Side-chain swaps in a nanobody modelled against an archaeal Roadblock/LAMTOR2 domain protein

Target sequence: MAVAVEALRKLLHDFNARTGSKMSAIVSRSGVPVAWVLPDDAQVDNFATMAATLLGALEVIYATMKANPPTHVTVESEGGILSVREVTGKMFFVAMAERRSPALVRAIDEVIAKAKGLTS

Starting nanobody sequence: QVQLVESGGGSVQAGGSLRLSCAASGSVSSLLTFGWFRQAPGKEREGVAALLRIIGITYYADSVKGRFTVSLDNAKNTVYLQMNSLKPEDTALYYCAAVRPFLGFRLDPDDFLYWGQGTQVTVSA

Predicted structure:
């Protein structure tokens, strides 16, 4: 438990450093932060809840279109690239990077794979 | 910080109706999804109905669709489950549950964080 959380935090810290990301986190579908590296930890609970709410809202949108919910979400803005990716059926990864790149996609894939091993 | 208290359980004959209530207290303004779950003896806890607060979307398990209605009184922070046309198969311990995020159409108990103690519903043939 505590060892897995610290390993996840190190993984996220290294991810942020490699990708120039402002923040990253592993969050449960219930909106509980599991591990995080954010600029302001006082905001972590709100961030986790809103990220989980984003996925829930997308599920409603896709159900209206009679489509399966997304497993990969990418939002492009002048403020950065928000990426949300399923880790398990109960947990997801979220990060905000400064810019889009193929290296970002590969780094995210690596984080997902490692996080699955640490949370099983 | 959040407490959920169910009431309204009891015994009823098949075909009858019951209304369950779930009073939420504490830090309730942040709760965006409410759910009803049930657990029959020897079975796993299963989802019955959910309500997505503010937008008012409701979702039901196939086994209760058309017979059960979930609703919310925001002023009282109370969630209701109206159960009509009850069957012996509906006999179970019924739980109210809640969680902060919108969950979409998910009825997985593992996605809910706050739980009541449960109220017994018994439907005799």
């Amino acid at each position: 438990m505590a060892v897995a959380v610290e390993a996840l935090r190190k993984l996220l810290h290294d991810f942020n450093a490699r990708t120039g990301s402002k923040m990253s986190a592993i969050v449960s579908r219930s909106g509980v932060p599991v591990a995080w590296v954010l600029p302001d930890d006082a905001q972590v609970d709100n961030f986790a809840t809103m990220a989980a709410t984003l996925l829930g809202a997308l599920e409603v949108i896709y159900a209206t279109m009679k489509a399966n919910p997304p497993t990969h979400v990418t939002v492009e803005s002048e403020g950065g690239i928000l990426s949300v990716r399923e880790v398990t059926g109960k947990m997801f990864f979220v990060a905000m990077a400064e810019r889009r790149s193929p290296a970002l996609v590969r780094a995210i894939d690596e984080v997902i794979a490692k996080a699955k091993g640490l949370t099983s | 910080q959040v407490q959920l208290v169910e009431s309204g359980g009891g015994s009823v004959q098949a075909g009858g109706s019951l209304r369950l209530s779930c009073a939420a207290s504490g830090s309730v303004s942040s709760l965006l999804t409410f759910g009803w779950f049930r657990q029959a003896p020897g079975k796993e806890r299963e989802g019955v109905a959910a309500l997505l607060r503010i937008i008012g979307i409701t979702y039901y398990a196939d086994s209760v669709k058309g017979r059960f209605t979930v609703s919310l009184d925001n002023a009282k922070n109370t969630v209701y489950l109206q159960m009509n046309s009850l069957k012996p198969e509906d006999t179970a311990l019924y739980y109210c549950a809640a969680v902060r995020p919108f969950l979409g159409f998910r009825l997985d108990p593992d996605d809910f964080l706050y739980w009541g103690q449960g109220t017994q519903v018994t439907v005799s043939a």

The site on this archaeal Roadblock/LAMTOR2 domain-containing protein comprised helical residues D45, N46, T49, A52, T53, G56, A57, E59, V60 and A63, together with loop residues R29, S30, G31, V32, G89 and K90. The starting nanobody met it mainly through CDR3. All structures and outcomes here were computed rather than measured, so every statement about binding is a prediction. Residues are numbered sequentially along each chain, not by an antibody scheme. Every swap was made in the binder, and each variant was built on the running best and compared with it.

The first variant was I57P + D110S. In CDR2, I57 had grazed target V60, while D110 in CDR3 had rested against target K90 and formed a salt bridge with it. The modelled interface deteriorated, and the starting design remained the running best. No reliable pose emerged. Loss of the charge pair or a proline-induced distortion of CDR2 could have been responsible.

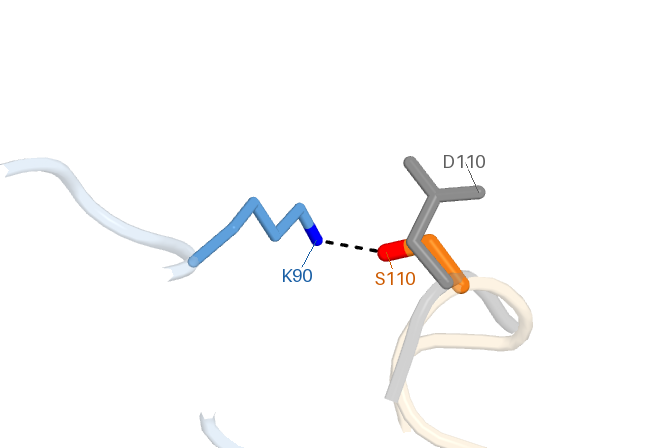
Close-up of D110S near target K90, with the old side chain in gray, the new one in orange and target residues in blue. Only one of the repeated predictions is pictured each time, with dashes for its possible hydrogen bonds; the discussion ignores those that don't recur across predictions.

G104P replaced a CDR3 glycine that had made only slight contact with target G56, E59 and V60. The calculation favored this variant, which became the running best. The proline ring packed against those same residues, probably filling space over the helix while stiffening the loop. Elsewhere, binder I57 settled onto target V60, L103 reached target R29, and R106 formed a salt bridge with target E59. Binder F102 lost its backbone hydrogen bond to target T53, and D110 its salt bridge to target K90.

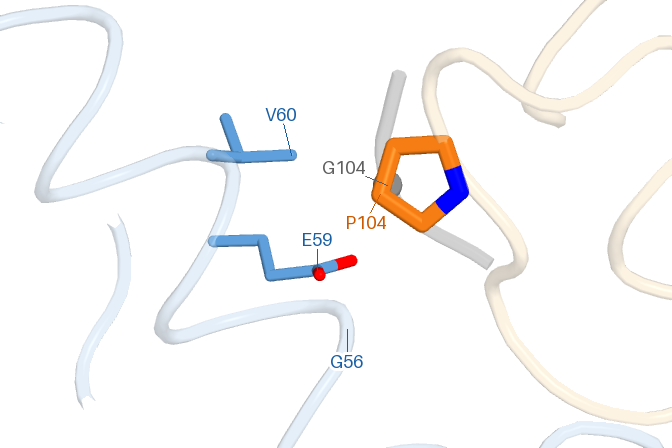
G104P beside target G56, E59 and V60.

P101V + L103A altered the middle of CDR3, where P101 had lain against target S30, A52 and T53, and L103 against target R29. The pair came out far behind in the prediction and was dropped. The model could not place the binder with confidence. Valine would relax the backbone restraint of proline and alanine would shorten the reach toward R29, so either might have loosened the fit.

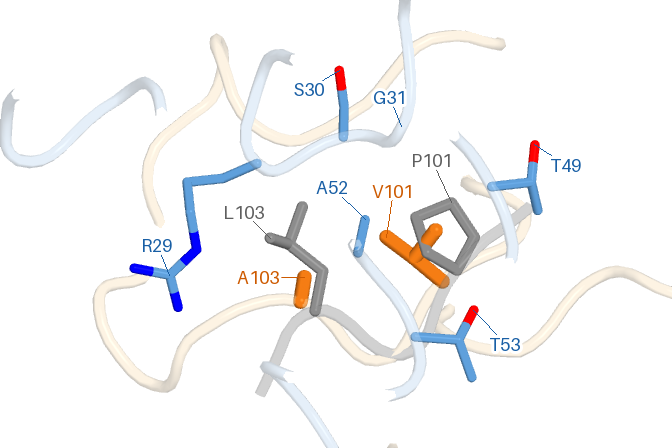
P101V + L103A with target R29, S30, G31, T49, A52 and T53.

F102I exchanged an aromatic ring that had covered target T53 and G56 for a branched aliphatic group. The prediction was essentially unchanged, and the swap was not kept. Isoleucine covered the same residues and restored the backbone hydrogen bond to T53, while binder R100 lost its packing against target T49. The ring thus appeared dispensable on this patch.

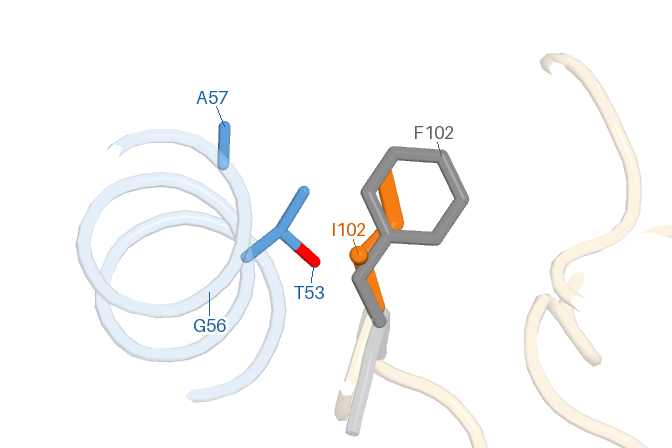
F102I with target T53, G56 and A57.

R106K kept the positive charge of a CDR3 residue that had paired with target E59 while lying near the like-charged target R29. This variant underperformed in silico and was set aside. Lysine only brushed target G89 and made no salt bridge, although binder R100 gained a hydrogen bond to target N46. Arginine's longer reach and broader charged group were probably needed to engage E59.

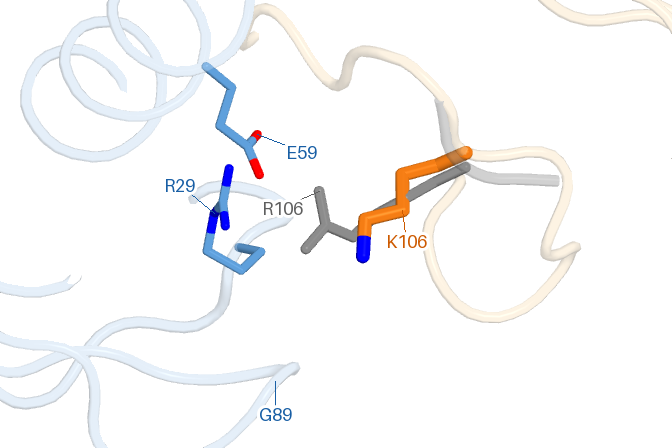
R106K among target R29, E59 and G89.

In R100H + L113Q, both swaps lay in CDR3. R100 had contacted and hydrogen-bonded to target T49, and L113 had rested on target S30 and V32. By the model, the variant was much less likely to bind, and it was not retained. Its pose was uncertain. Histidine may have been too short to replace arginine, or the polar glutamine may have suited the valine surface poorly.

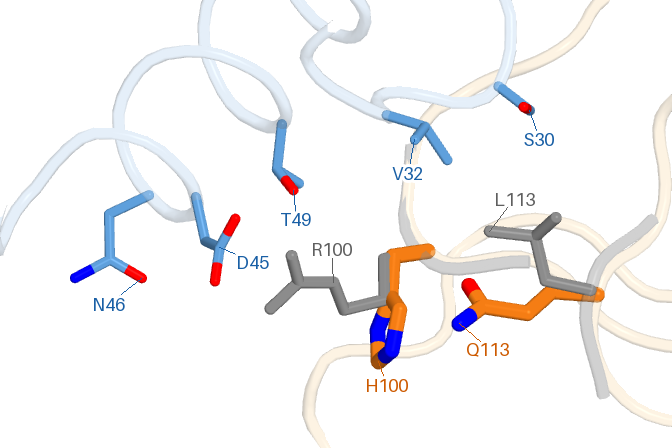
R100H + L113Q with target S30, V32, D45, N46 and T49.

I55V + P101F shortened a CDR2 side chain that had contacted target V60 and enlarged the residue nestled against target S30, A52 and T53. The calculation strongly disfavored the combination, leaving the running best in place. No dependable complex was obtained. As with the earlier valine, removing the proline may have upset the loop shape, but I55V could also have contributed.

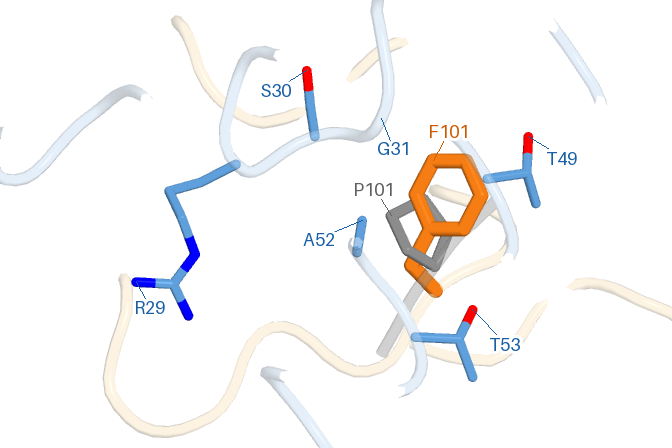
P101F with target R29, S30, G31, T49, A52 and T53.

P104K + D110T replaced the proline lying over target G56, E59 and V60, along with an aspartate that by then only skimmed target S30 and K90. The modelled interface deteriorated sharply, and neither swap was kept. The binder had no well-defined position. Since D110 had been making little contact, loss of the proline seemed the likelier cause, despite the chance for lysine to pair with E59.

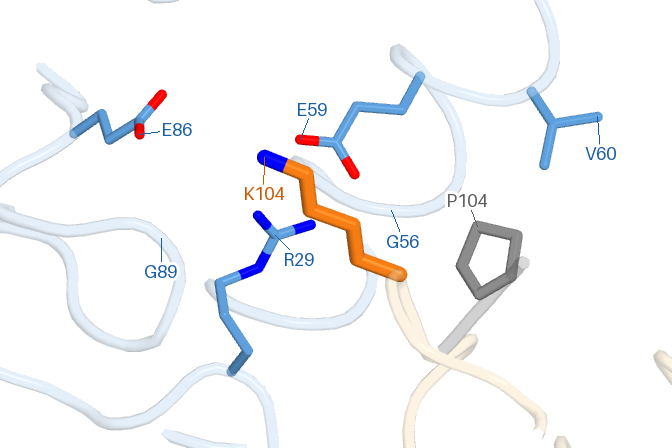
P104K with target R29, G56, E59, V60, E86 and G89.

L52I + L113Y changed one leucine in CDR2, at the fringe of target V60, and another in CDR3, seated on target S30 and V32. The variant fell well behind in the prediction and was discarded. Without a trustworthy pose, the cause remained open. Tyrosine may have been too bulky for the target loop, or the altered branching at binder position 52 may have disturbed CDR2.

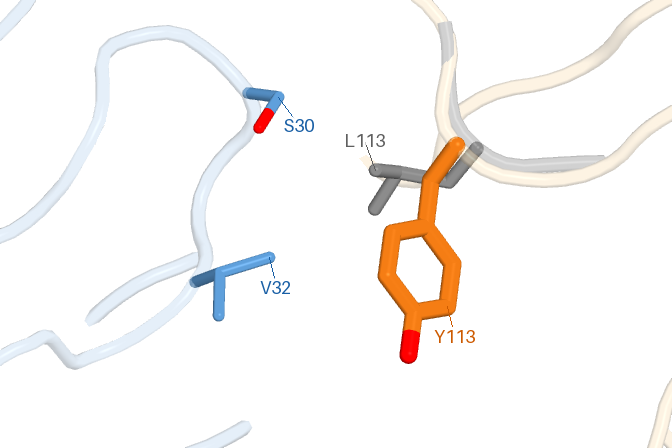
L113Y next to target S30 and V32.

L32A + F105R combined a CDR1 swap, at a residue in marginal contact with target T53, with a CDR3 swap, at a ring that had leaned on target A63. This pair underperformed by a wide margin in silico and was not carried forward. The model settled on no convincing arrangement. A charged arginine was plausibly a poor partner for the alanine methyl group, though that swap was not tested alone.

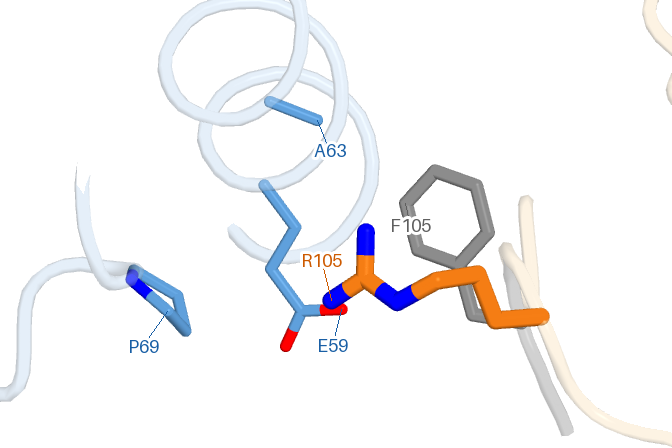
F105R near target E59, A63 and P69.

P101V + P104F removed both CDR3 prolines, the former from against target S30, A52 and T53 and the latter from against target G56, E59 and V60. Predicted binding became far less likely, so the running best stood. No credible pose was found, consistent with a loop that relied on one or both rings for its shape.

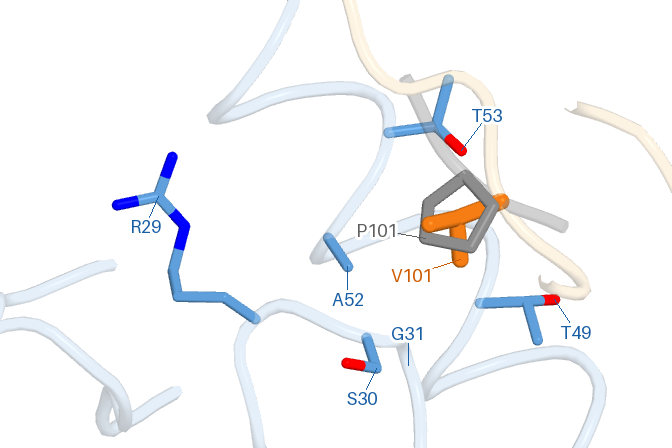
P101V with target R29, S30, G31, T49, A52 and T53.

I57F enlarged a CDR2 residue that had been in contact with target V60. The calculation rated it about level with the running best, and it was not adopted. Phenylalanine also lay against V60, and binder R106 picked up packing against target R29. Either hydrophobic side chain apparently served, with no clear benefit from the extra bulk.

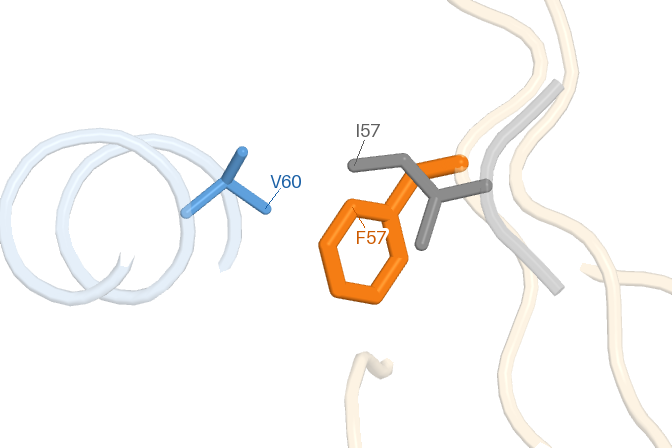
I57F beside target V60.

D111F + L113I changed the far end of CDR3. D111 had formed a salt bridge with target K90 and a backbone hydrogen bond to target S30, and L113 had covered target S30 and V32. The modelled interface improved, and both swaps entered the running best. F111 kept the hydrogen bond and packed against target R29 and K90, while I113 preserved the leucine's contacts. Binder D110 regained its salt bridge to K90 as D108 lost its own, and F102 recovered its backbone hydrogen bond to target T53. An aromatic ring can lie favorably along arginine and lysine side chains, which may explain the gain, but neither swap was isolated.

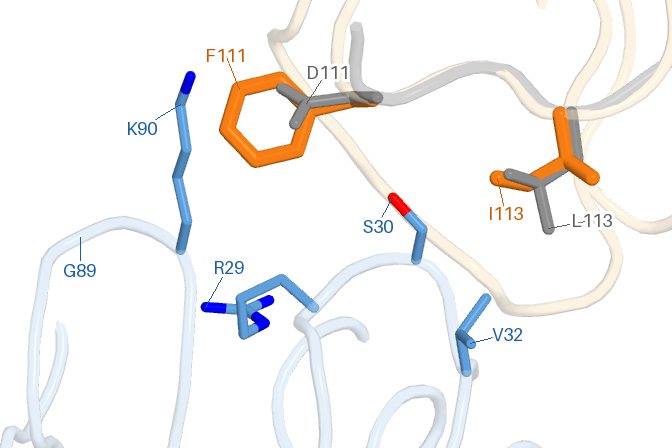
D111F + L113I with target R29, S30, V32, G89 and K90.

R100A + F111N removed an arginine that had hydrogen-bonded to target N46 and contacted target T49, together with the ring lying against target R29 and K90. The variant was heavily disfavored by the calculation and was dropped. Its placement could not be determined reliably. Both replacements were smaller, so contact may have been lost at both ends of the loop.

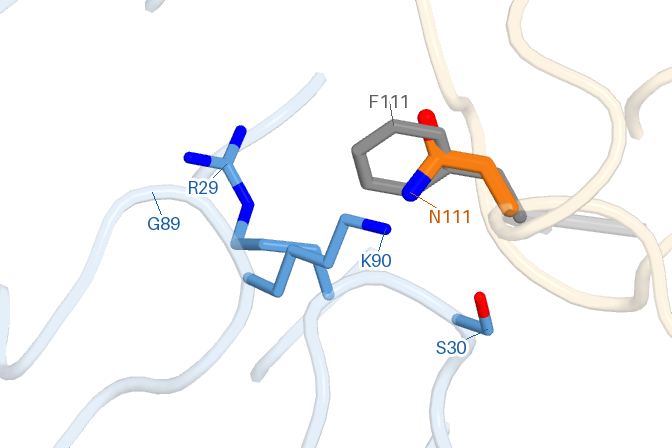
F111N with target R29, S30, G89 and K90.

L103M + P104V altered neighboring CDR3 residues, the leucine touching target R29 and the proline touching target G56, E59 and V60. In silico, the pair performed far below the running best, which was retained. Again the pose was unresolved. Both replacements were hydrophobic, suggesting that shape or backbone restraint mattered here beyond nonpolar character.

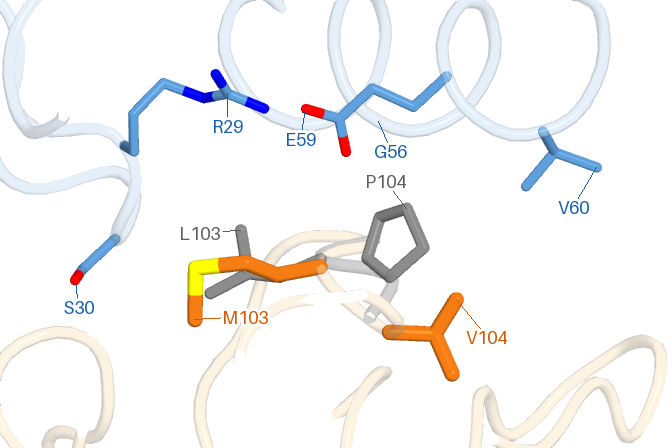
L103M + P104V with target R29, S30, G56, E59 and V60.

L32A + F102I brought together two previously tried swaps. L32 had been at the edge of target T53, while F102 had covered target T53, G56 and A57 and made a backbone hydrogen bond to T53. This variant came out ahead in the prediction and became the running best. A32 made no consistent target contact, and I102 kept the hydrogen bond and the packing on T53 and G56. Binder P101 gained contact with target T49, while F105 lost contact with target V60. The smaller side chains may have let CDR3 settle differently, but the contacts did not clearly explain the gain. F102I alone had been neutral in an earlier background, so neither swap could be credited separately.

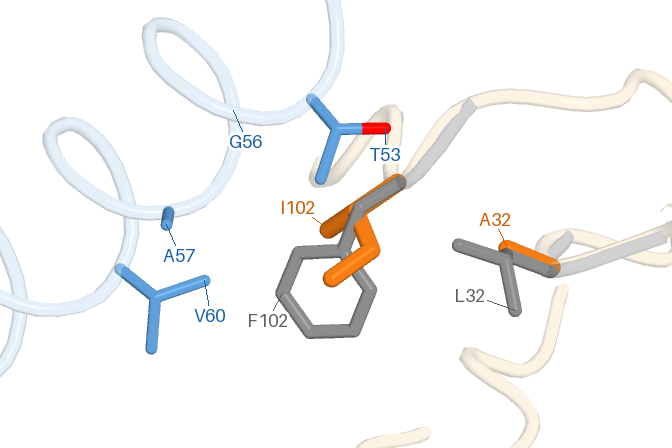
L32A + F102I with target T53, G56, A57 and V60.

I113F placed an aromatic ring where isoleucine had rested on target S30 and V32. The model judged this variant less likely to bind, and isoleucine was kept. Phenylalanine retained V32 but lost S30. Binder R100 and P101 also lost their contacts with target T49, including the arginine's hydrogen bond, suggesting that the larger ring shifted CDR3 on the helix.

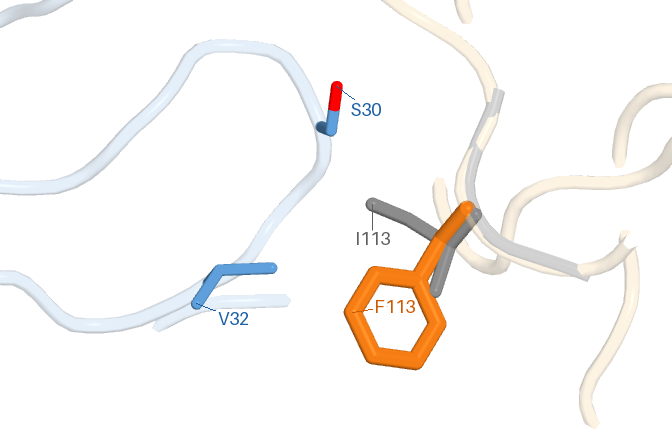
I113F beside target S30 and V32.

The best design overall carried L32A + F102I + G104P + D111F + L113I. It far outperformed the starting nanobody in silico, although its predicted interface was only moderately confident.

Final nanobody sequence: QVQLVESGGGSVQAGGSLRLSCAASGSVSSLATFGWFRQAPGKEREGVAALLRIIGITYYADSVKGRFTVSLDNAKNTVYLQMNSLKPEDTALYYCAAVRPILPFRLDPDFFIYWGQGTQVTVSA

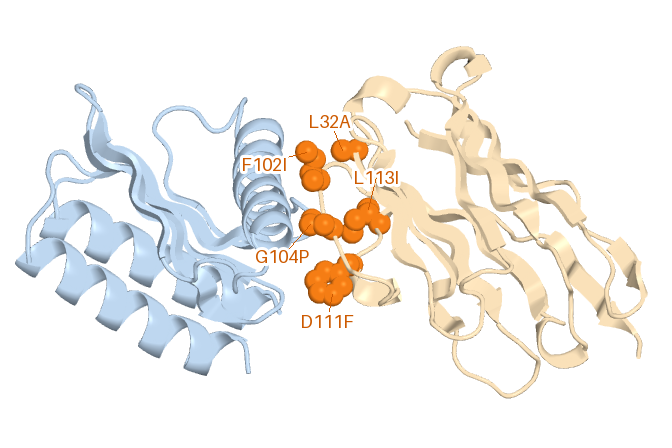
The whole final complex, with the target in pale blue, the binder in pale orange and side chains that differ from the start as orange spheres.

Taken together, the predictions favored a proline-shaped CDR3 spanning the target's helix and adjacent loops. On the helix, they favored binder P101 against target T49, A52 and T53, a hydrophobic residue at binder position 102 over target T53 and G56, and binder P104 over target G56, E59 and V60. Binder I55, I57 and F105 supplied nonpolar cover for target V60 and A63. Binder R100 hydrogen-bonded to target N46 and T49, and arginine was preferred to lysine at binder position 106, opposite target E59. At the target loops, the preferred design set binder L103 against R29, F111 against R29 and K90, D110 beside K90, and the aliphatic V99 and I113 on S30, with I113 also covering V32.

The clearest changes to avoid, by the model, were lysine at binder position 106 and phenylalanine at 113, each tested alone. Replacing P101, P104 or R100, putting arginine at 105, or putting glutamine or tyrosine at 113 was also disfavored, though only in paired swaps that left the individual costs uncertain.